# Antibody Fv variants against a bacterial acyl-CoA thioesterase

Target, a bacterial acyl-CoA thioesterase (residues unprefixed): MRFFSRKLIKPEDLNAHGTLFGGSVLAWIDEEAAIYVICQLGKSNIATKFMSEIDFVSSAKLGDIIEIGMETVHFGTTSITVKCEVRHKFTKQSIIRIDKIVFVHLDENGRPTPHGVSEPANE

Starting Fv (heavy chain H:, light chain L:, each numbered sequentially): VH: QVQLQQSGPRLVRPSQTLSLTCAISGDSISSTNVGWSWIRQSPSRGLEWLGRTNPEYKDFNYYAVSVKSRITVNPDTSRNQFTLQLNSVTPEDTALYYCARGERTLYDLDYFDYWGQGTLVTVSS VL: QSALTQPASVSGSPGQSITISCTGTSSDVGSLPFVSWYQQHPDKAPKVLLYDVSKRPSGVSSRFSGSKSGNTASLTISGLQAEDQADYHCSSALSILKDVFGGGTKLTVL

Backbone model:
Amino acid sequence: MRFFSRKLIKPEDLNAHGTLFGGSVLAWIDEEAAIYVICQLGKSNIATKFMSEIDFVSSAKLGDIIEIGMETVHFGTTSITVKCEVRHKFTKQSIIRIDKIVFVHLDENGRPTPHGVSEPANE
Amino acid sequence: QVQLQQSGPRLVRPSQTLSLTCAISGDSISSTNVGWSWIRQSPSRGLEWLGRTNPEYKDFNYYAVSVKSRITVNPDTSRNQFTLQLNSVTPEDTALYYCARGERTLYDLDYFDYWGQGTLVTVSS
Amino acid sequence: QSALTQPASVSGSPGQSITISCTGTSSDVGSLPFVSWYQQHPDKAPKVLLYDVSKRPSGVSSRFSGSKSGNTASLTISGLQAEDQADYHCSSALSILKDVFGGGTKLTVL
């Protein structure tokens, strides 16, 4: 798994209990996963199709530094499945795991279409 | 009710082409979110996936690396059937051959929910 | 040579629960989250029991359940019946070009 981005946790990132707001993290995950997929497929016309079970393993709080990692699970015919881990950068303690995020490659009519990739780009 | 009916010769000589046909009833070969596969079974190798056609995507067939130089899987939409051609067969290609429908999951993976009856093909002189 | 290893045989008495394992000979099962299970009676085509580790297609008894831990997937049959005597195959997708099957497990109901 490769870790591509780092975030310093700011006050606006917290919920009412002073811990990292899950909605903010999911938005960051979707963006980072989309960028990863664009790079893996060499295609920009993609859409998030599905996210599997989200495992909230631990929390983060003000001033923590976190990192978001991505790894390819499976290349489908018209899709790619990736997995994600969000962890504390220095302790490596896991915060969130998502086993499967599915992106689909689309044609000009918004329909799923083959992307032609069957192996990871230079990992 | 989906049914897959296989036909083809049961004895093929070495170096010749093995050809089998799978006729589909109760479903269309052009159905979305399905793939149409050939799978064989032998005592030495067990179940072995050979290849798939996805008629939704012209020119996108997938073949197992072990046979990709010798295999062709062709859809025939007008007859609602698909075929296996395996060239240059040897006695190691002796097996029970199945056709199967692959139902596609949300992760773009197939599980085989309907199977043909099987055709035992012997490759022998 | 299969990338998935199953025990050659298992046995159980009616009414008992049994478990059949499927282990990746590399990290395939542990790094690939998708496993399917098929039942095959003598002289019959395989029939799907489970997909995506634990999901049952319509019409499959709830006596069949599945799980995964590490690189090992498990099929559990509860309330064993005489009709469960069959061969059981696991499968996984290693890539778009490679669906693989385990070597199969013969279940004997005593």

All structures were predicted, and every binding outcome was computed from them rather than measured.

## Step 1: H:F60→I and H:D108→F

Replacing H:F60→I in CDR-H2 and H:D108→F in CDR-H3 gave a large predicted loss against the starting design. H:F60 had rested against P114, while H:D108 had hydrogen-bonded to the backbone of T77, T78 and S79 and to the S79 side chain. The variant could not be placed reliably. Phenylalanine cannot supply those bonds, a plausible cause, although neither replacement was isolated.

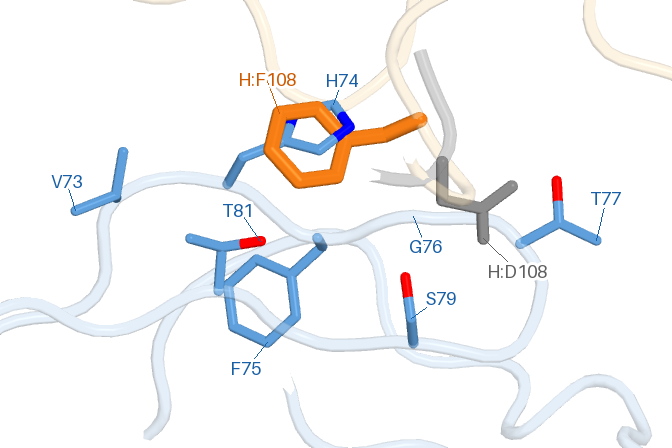
H:D108→F overlaid on the earlier pose near G76, T77 and S79, with the old side chain gray, the new one orange and target residues blue. The close-ups each come from a single predicted structure, whose polar contacts are dashed; the text follows the consensus of the predictions, so the two can differ.

## Step 2: H:Y57→N, H:D108→G and L:S95→Y

Predicted affinity decreased sharply with H:Y57→N in CDR-H2, H:D108→G and L:S95→Y in CDR-L3. H:Y57 had lain against T77, T78 and P114, whereas L:S95 had only grazed H74. No dependable complex emerged. Losing both an aromatic ring and a carboxylate probably loosened the hold on the T77 loop.

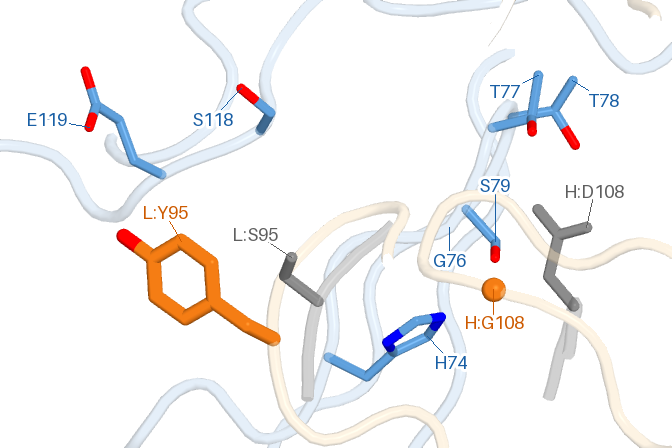
H:D108→G and L:S95→Y on the earlier pose, with H74, G76–S79, S118 and E119.

## Step 3: H:L109→P

On its own, H:L109→P in CDR-H3 caused a large predicted loss. The leucine had packed against H74, and the proline variant's position was uncertain. Proline restricts the backbone and lacks an amide hydrogen, so it may have distorted the loop that presents neighbouring H:D108.

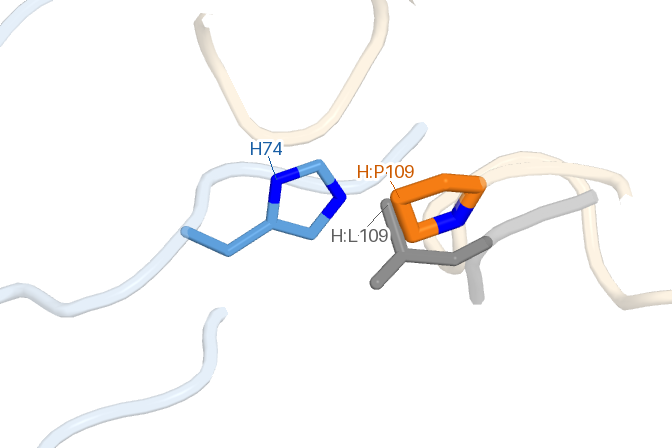
H:L109→P on the earlier pose, beside target H74.

## Step 4: L:I96→N

The CDR-L3 replacement L:I96→N brought a predicted gain, and the variant became the current lead. Isoleucine had sat against G76 and T77; asparagine instead brushed S118 and E119. Elsewhere, H:F60 gained contact with T77 and H:D108 added a hydrogen bond to T78. Removing the branched hydrophobic group may have let the heavy chain settle better against this polar loop.

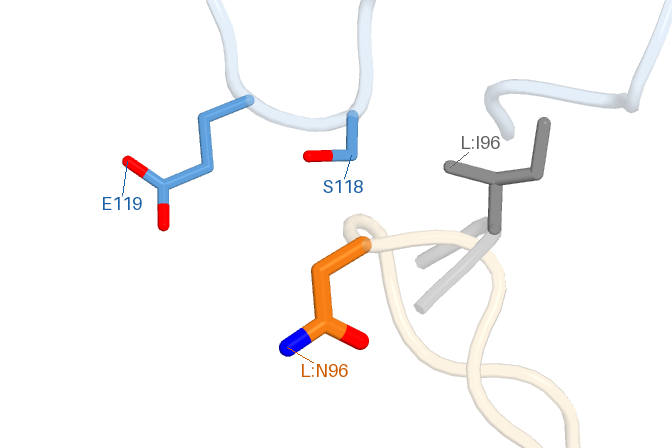
L:I96→N near S118 and E119, with the old binder laid onto the new pose.

## Step 5: H:L109→V and L:S31→D

Predicted affinity increased with H:L109→V and the CDR-L1 replacement L:S31→D, and both joined L:N96 in the current lead. Valine kept the packing against H74, while L:31 had no persistent target contact before or after. The L:L94 backbone now hydrogen-bonded to H74 and the L:S95 backbone to that of F75, although the added H:D108 bond to T78 disappeared. The shorter valine perhaps let CDR-L3 approach the target strand, but an indirect effect of L:D31 remained possible.

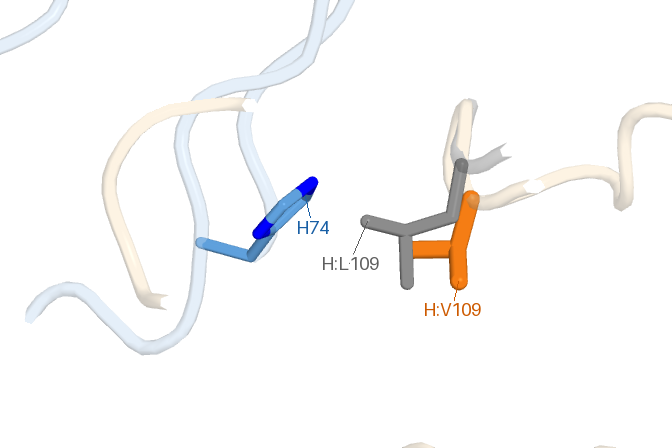
H:L109→V beside target H74.

## Step 6: H:L106→P, L:F34→N and L:S95→V

A large predicted loss followed H:L106→P in CDR-H3, L:F34→N in CDR-L1 and L:S95→V. In the current lead, H:L106 met F50, L:F34 covered V73, H74 and K100, and L:S95 bonded to the F75 backbone. The variant had no convincing binding mode. Lost aromatic packing or a constrained CDR-H3 could each have contributed.

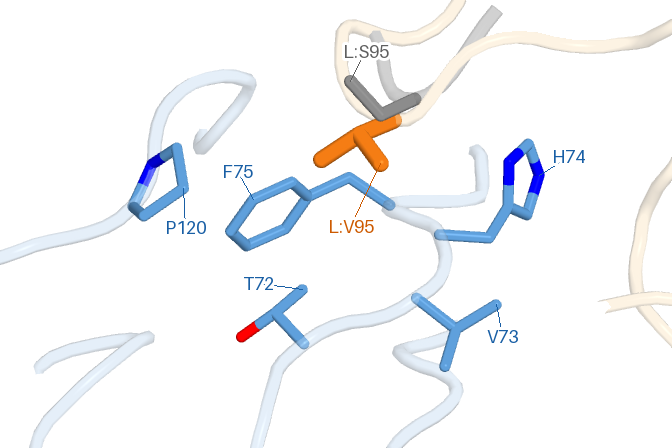
L:S95→V with target T72–F75 and P120.

## Step 7: H:Y107→D, H:V109→P and L:L94→V

Together, H:Y107→D and H:V109→P in CDR-H3 and L:L94→V in CDR-L3 decreased predicted affinity steeply. H:Y107 had packed against F50, K100 and V102, and the other two residues had engaged H74. The new contacts could not be trusted. Proline at H:109 had already been costly alone and might have sufficed here.

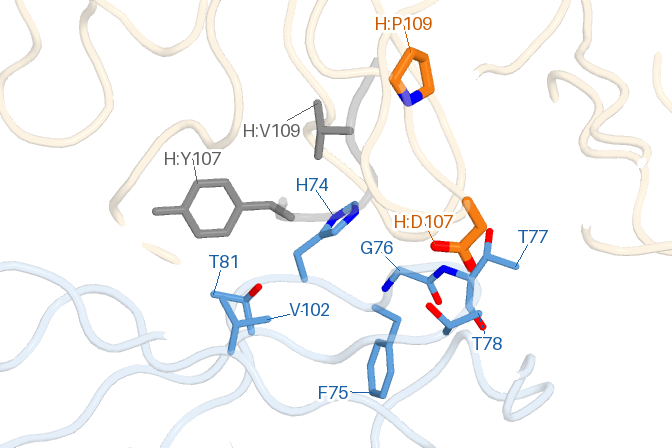
H:Y107→D and H:V109→P on the earlier pose, with H74–T78, T81 and V102.

## Step 8: H:D108→H

The single replacement H:D108→H produced a large predicted loss. Aspartate had nestled against G76 and hydrogen-bonded along T77–S79; with histidine, the Fv found no reliable placement. A compact carboxylate can accept bonds from several backbone amides and a serine hydroxyl at once, which the bulkier, mostly neutral ring probably could not reproduce.

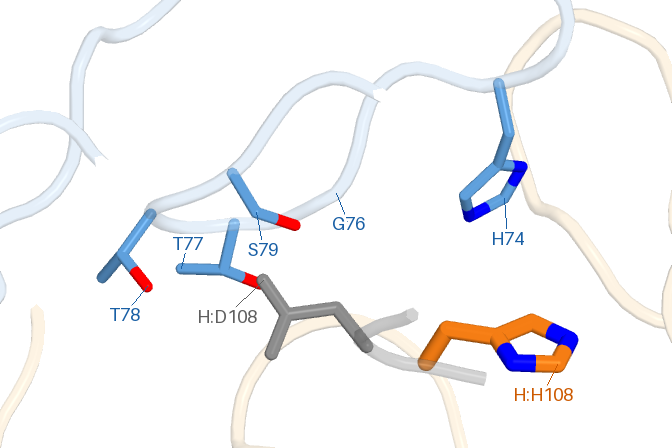
H:D108→H on the earlier pose, with H74 and G76–S79.

## Step 9: H:Y107→V

Predicted affinity decreased greatly with H:Y107→V alone. Tyrosine had spanned F50, K100 and V102, and the valine variant gave no trustworthy complex. Valine is hydrophobic but short, which suggested that this patch needed the reach and broad face of a ring.

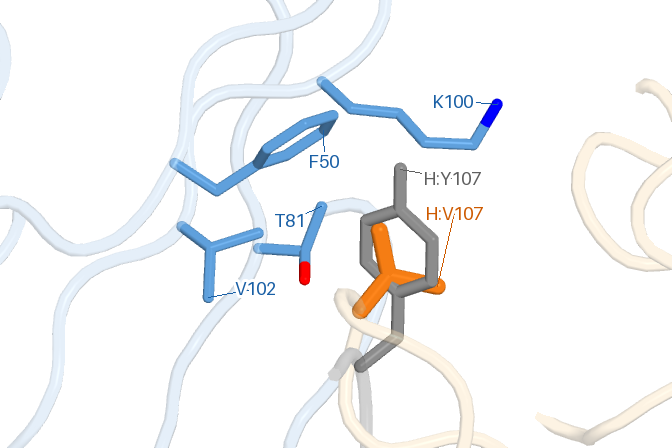
H:Y107→V among F50, T81, K100 and V102.

## Step 10: H:Y57→A and L:P33→A

Pairing H:Y57→A with L:P33→A in CDR-L1 led to a predicted loss. The tyrosine's packing against T77, T78 and P114 dwindled to glancing contact with T77 and P114. L:P33 had rested on V73, whereas alanine only skimmed V73 and K100. Thinner packing at either site could have explained the result.

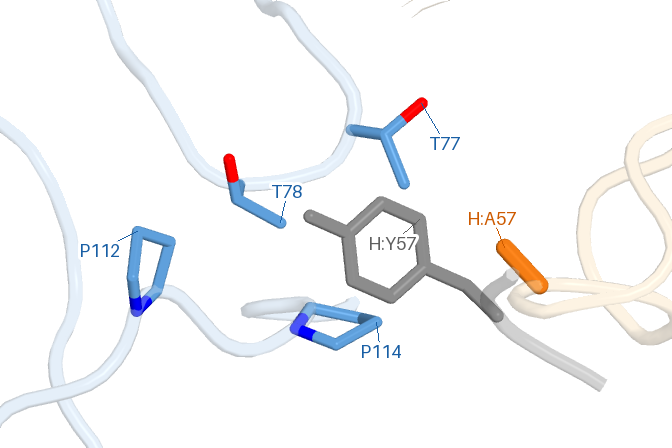
H:Y57→A with T77, T78, P112 and P114.

## Step 11: L:F34→Y and L:N96→D

The replacements L:F34→Y and L:N96→D resulted in a large predicted loss. L:F34 had contacted V73, H74 and K100, and L:N96 had leaned on S118; their successors could not be located with confidence. The added hydroxyl may have been hard to accommodate, or the new negative charge may have been unwelcome near E119.

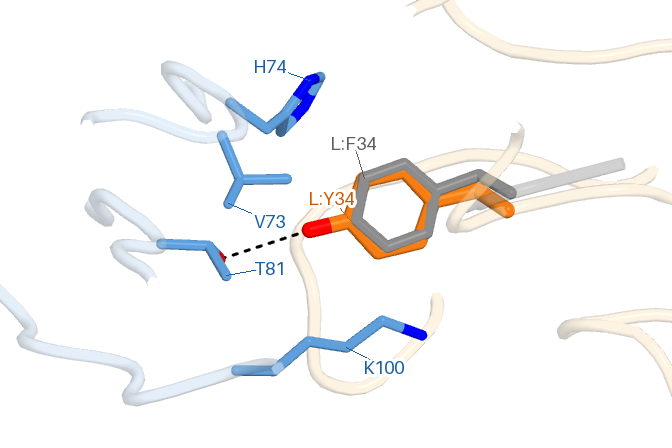
L:F34→Y with V73, H74, T81 and K100.

## Step 12: H:F60→G, H:L106→D and H:V109→P

Combining H:F60→G, H:L106→D and H:V109→P sharply decreased predicted affinity. H:F60 had touched T77 and P114, H:L106 had met F50, and H:V109 had met H74. No credible arrangement was obtained. The proline was again a likely cause, and a carboxylate beside F50 may have added a penalty, so little could be inferred about the glycine.

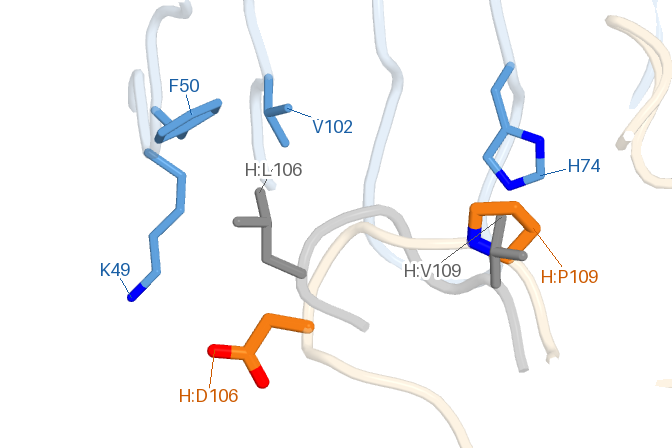
H:L106→D and H:V109→P with K49, F50, H74 and V102.

## Step 13: H:Y57→L and H:D108→Q

The predicted loss was large for H:Y57→L with H:D108→Q. Both original residues had held the loop around T77, and the variant's orientation was unresolved. Glutamine can form hydrogen bonds, but it is longer than aspartate and uncharged, so it probably fitted the loop poorly. The leucine's share was unknown.

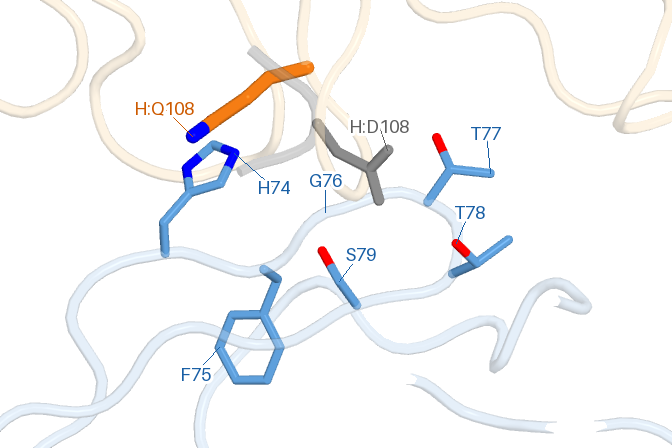
H:D108→Q on the earlier pose, along target H74–S79.

## Step 14: H:L106→Y

With H:L106→Y, predicted affinity decreased. Tyrosine packed against F50 as leucine had, and L:L97 even gained contact with S118. The contacts did not explain the decrease, and the current lead kept its leucine.

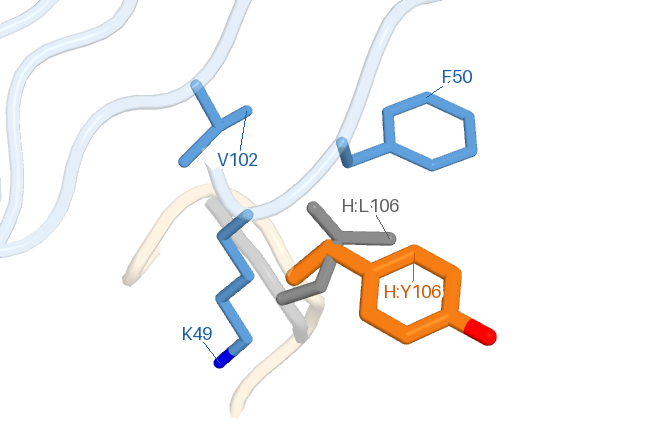
H:L106→Y beside K49, F50 and V102.

## Step 15: H:D108→H and L:P33→L

A large predicted loss accompanied H:D108→H and L:P33→L. The aspartate had bonded to T77–S79 and the proline had rested on V73, but the variant yielded no dependable geometry. Histidine alone had behaved similarly in step 8, so the effect of L:L33 could not be judged.

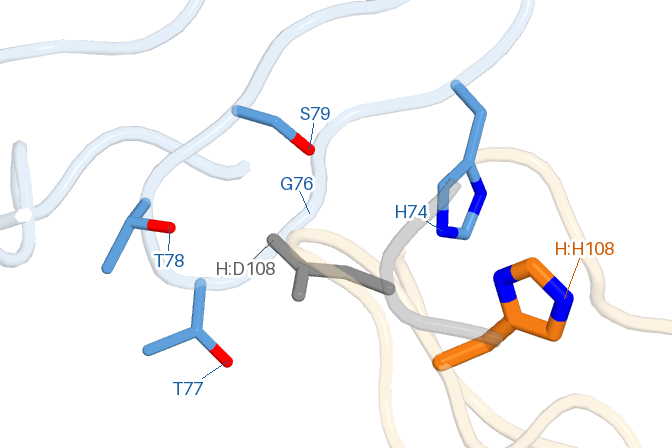
H:D108→H overlaid on the earlier pose near H74 and G76–S79.

## Step 16: H:Y107→D and L:N96→P

Introducing H:Y107→D and L:N96→P decreased predicted affinity severely. H:Y107 had covered F50, K100 and V102, and L:N96 had touched S118. Where the variant would sit was unclear. Despite nearby K100, aspartate probably could not make up for the ring's nonpolar packing, and proline may also have bent CDR-L3.

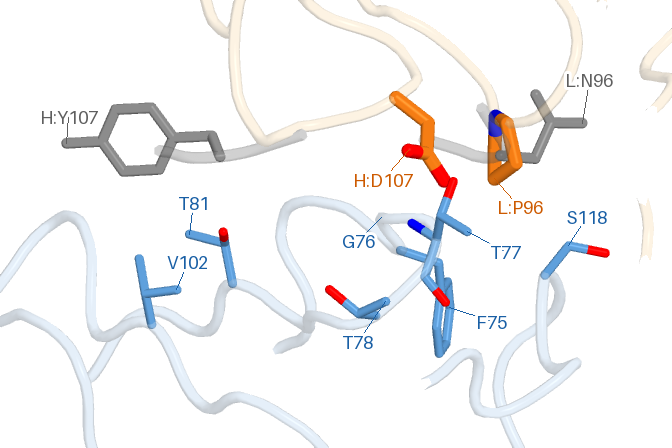
H:Y107→D and L:N96→P on the earlier pose, with F75–T78, V102 and S118.

## Step 17: H:F60→G, L:S95→G and L:L97→D

Combining H:F60→G with the CDR-L3 replacements L:S95→G and L:L97→D gave a large predicted gain, and all three entered the current lead. Each site itself lost contacts. H:G60 only grazed P114, L:G95 gave up the backbone bond to F75, and L:D97 traded packing against F75 and G76 for a position near the like-charged E119. The L:L94 bond to H74 and the L:F34 contact with V73 also went.

However, L:N96 took over the backbone pairing with F75, framework residue H:Y62 packed against T77, and H:D108 closed on S79. Glycine's flexibility may have let CDR-L3 shift along the strand, while removing the H:F60 ring may have made room for H:Y62. No single replacement could be credited.

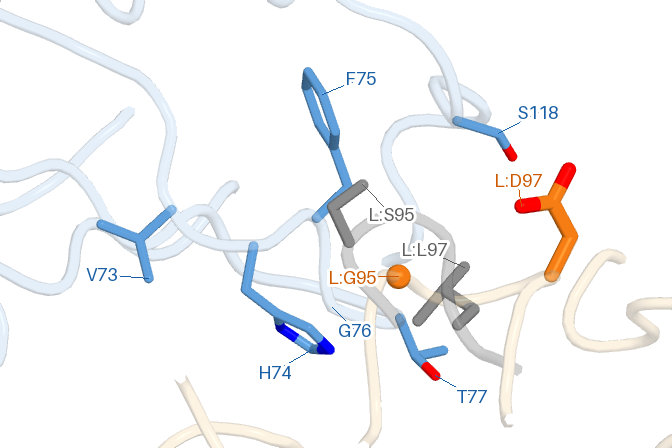
L:L97→D and L:S95→G with V73–T77 and S118.

## The design with H:F60→G, H:L109→V, L:S31→D, L:S95→G, L:I96→N and L:L97→D

The highest-ranked design combined steps 4, 5 and 17. It showed a large predicted gain over the start, and its interface was modelled with confidence.

Its sequence: VH: QVQLQQSGPRLVRPSQTLSLTCAISGDSISSTNVGWSWIRQSPSRGLEWLGRTNPEYKDGNYYAVSVKSRITVNPDTSRNQFTLQLNSVTPEDTALYYCARGERTLYDVDYFDYWGQGTLVTVSS VL: QSALTQPASVSGSPGQSITISCTGTSSDVGDLPFVSWYQQHPDKAPKVLLYDVSKRPSGVSSRFSGSKSGNTASLTISGLQAEDQADYHCSSALGNDKDVFGGGTKLTVL

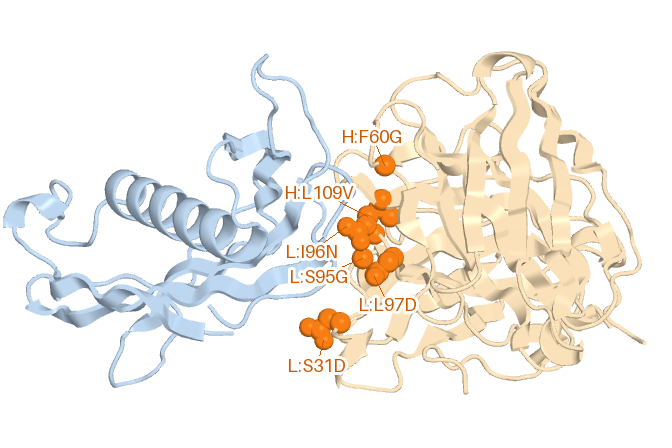
The whole final complex, with the target pale blue, the binder pale orange and side chains that differ from the start as orange spheres.

## What the predictions favored

At the target's G76–S79 loop, the predictions favored a short, charged hydrogen-bond acceptor, H:D108, supported by the rings of H:Y57 and H:Y62. On the F50, K100 and V102 patch they favored a broad aromatic side chain, H:Y107. Compact aliphatic residues suited the flanking positions, with leucine preferred to tyrosine at H:106 and valine or leucine at H:109 against H74.

In the light chain, the best design kept the nonpolar L:P33 against V73 and L:F34 against H74 and K100. At L:96, a neutral amide was preferred to isoleucine. In its final setting between L:G95 and L:D97, L:N96 hydrogen-bonded to S118 and to the backbones of F75, G76 and V117. That design needed no ring at H:60.

The predictions argued most clearly against replacing H:D108, shrinking H:Y107 or putting proline at H:109. Trimming H:Y57, altering L:P33 or L:F34, and placing aspartate or proline at H:106 or L:96 also accompanied predicted losses, but only in combinations, so those cautions were less certain.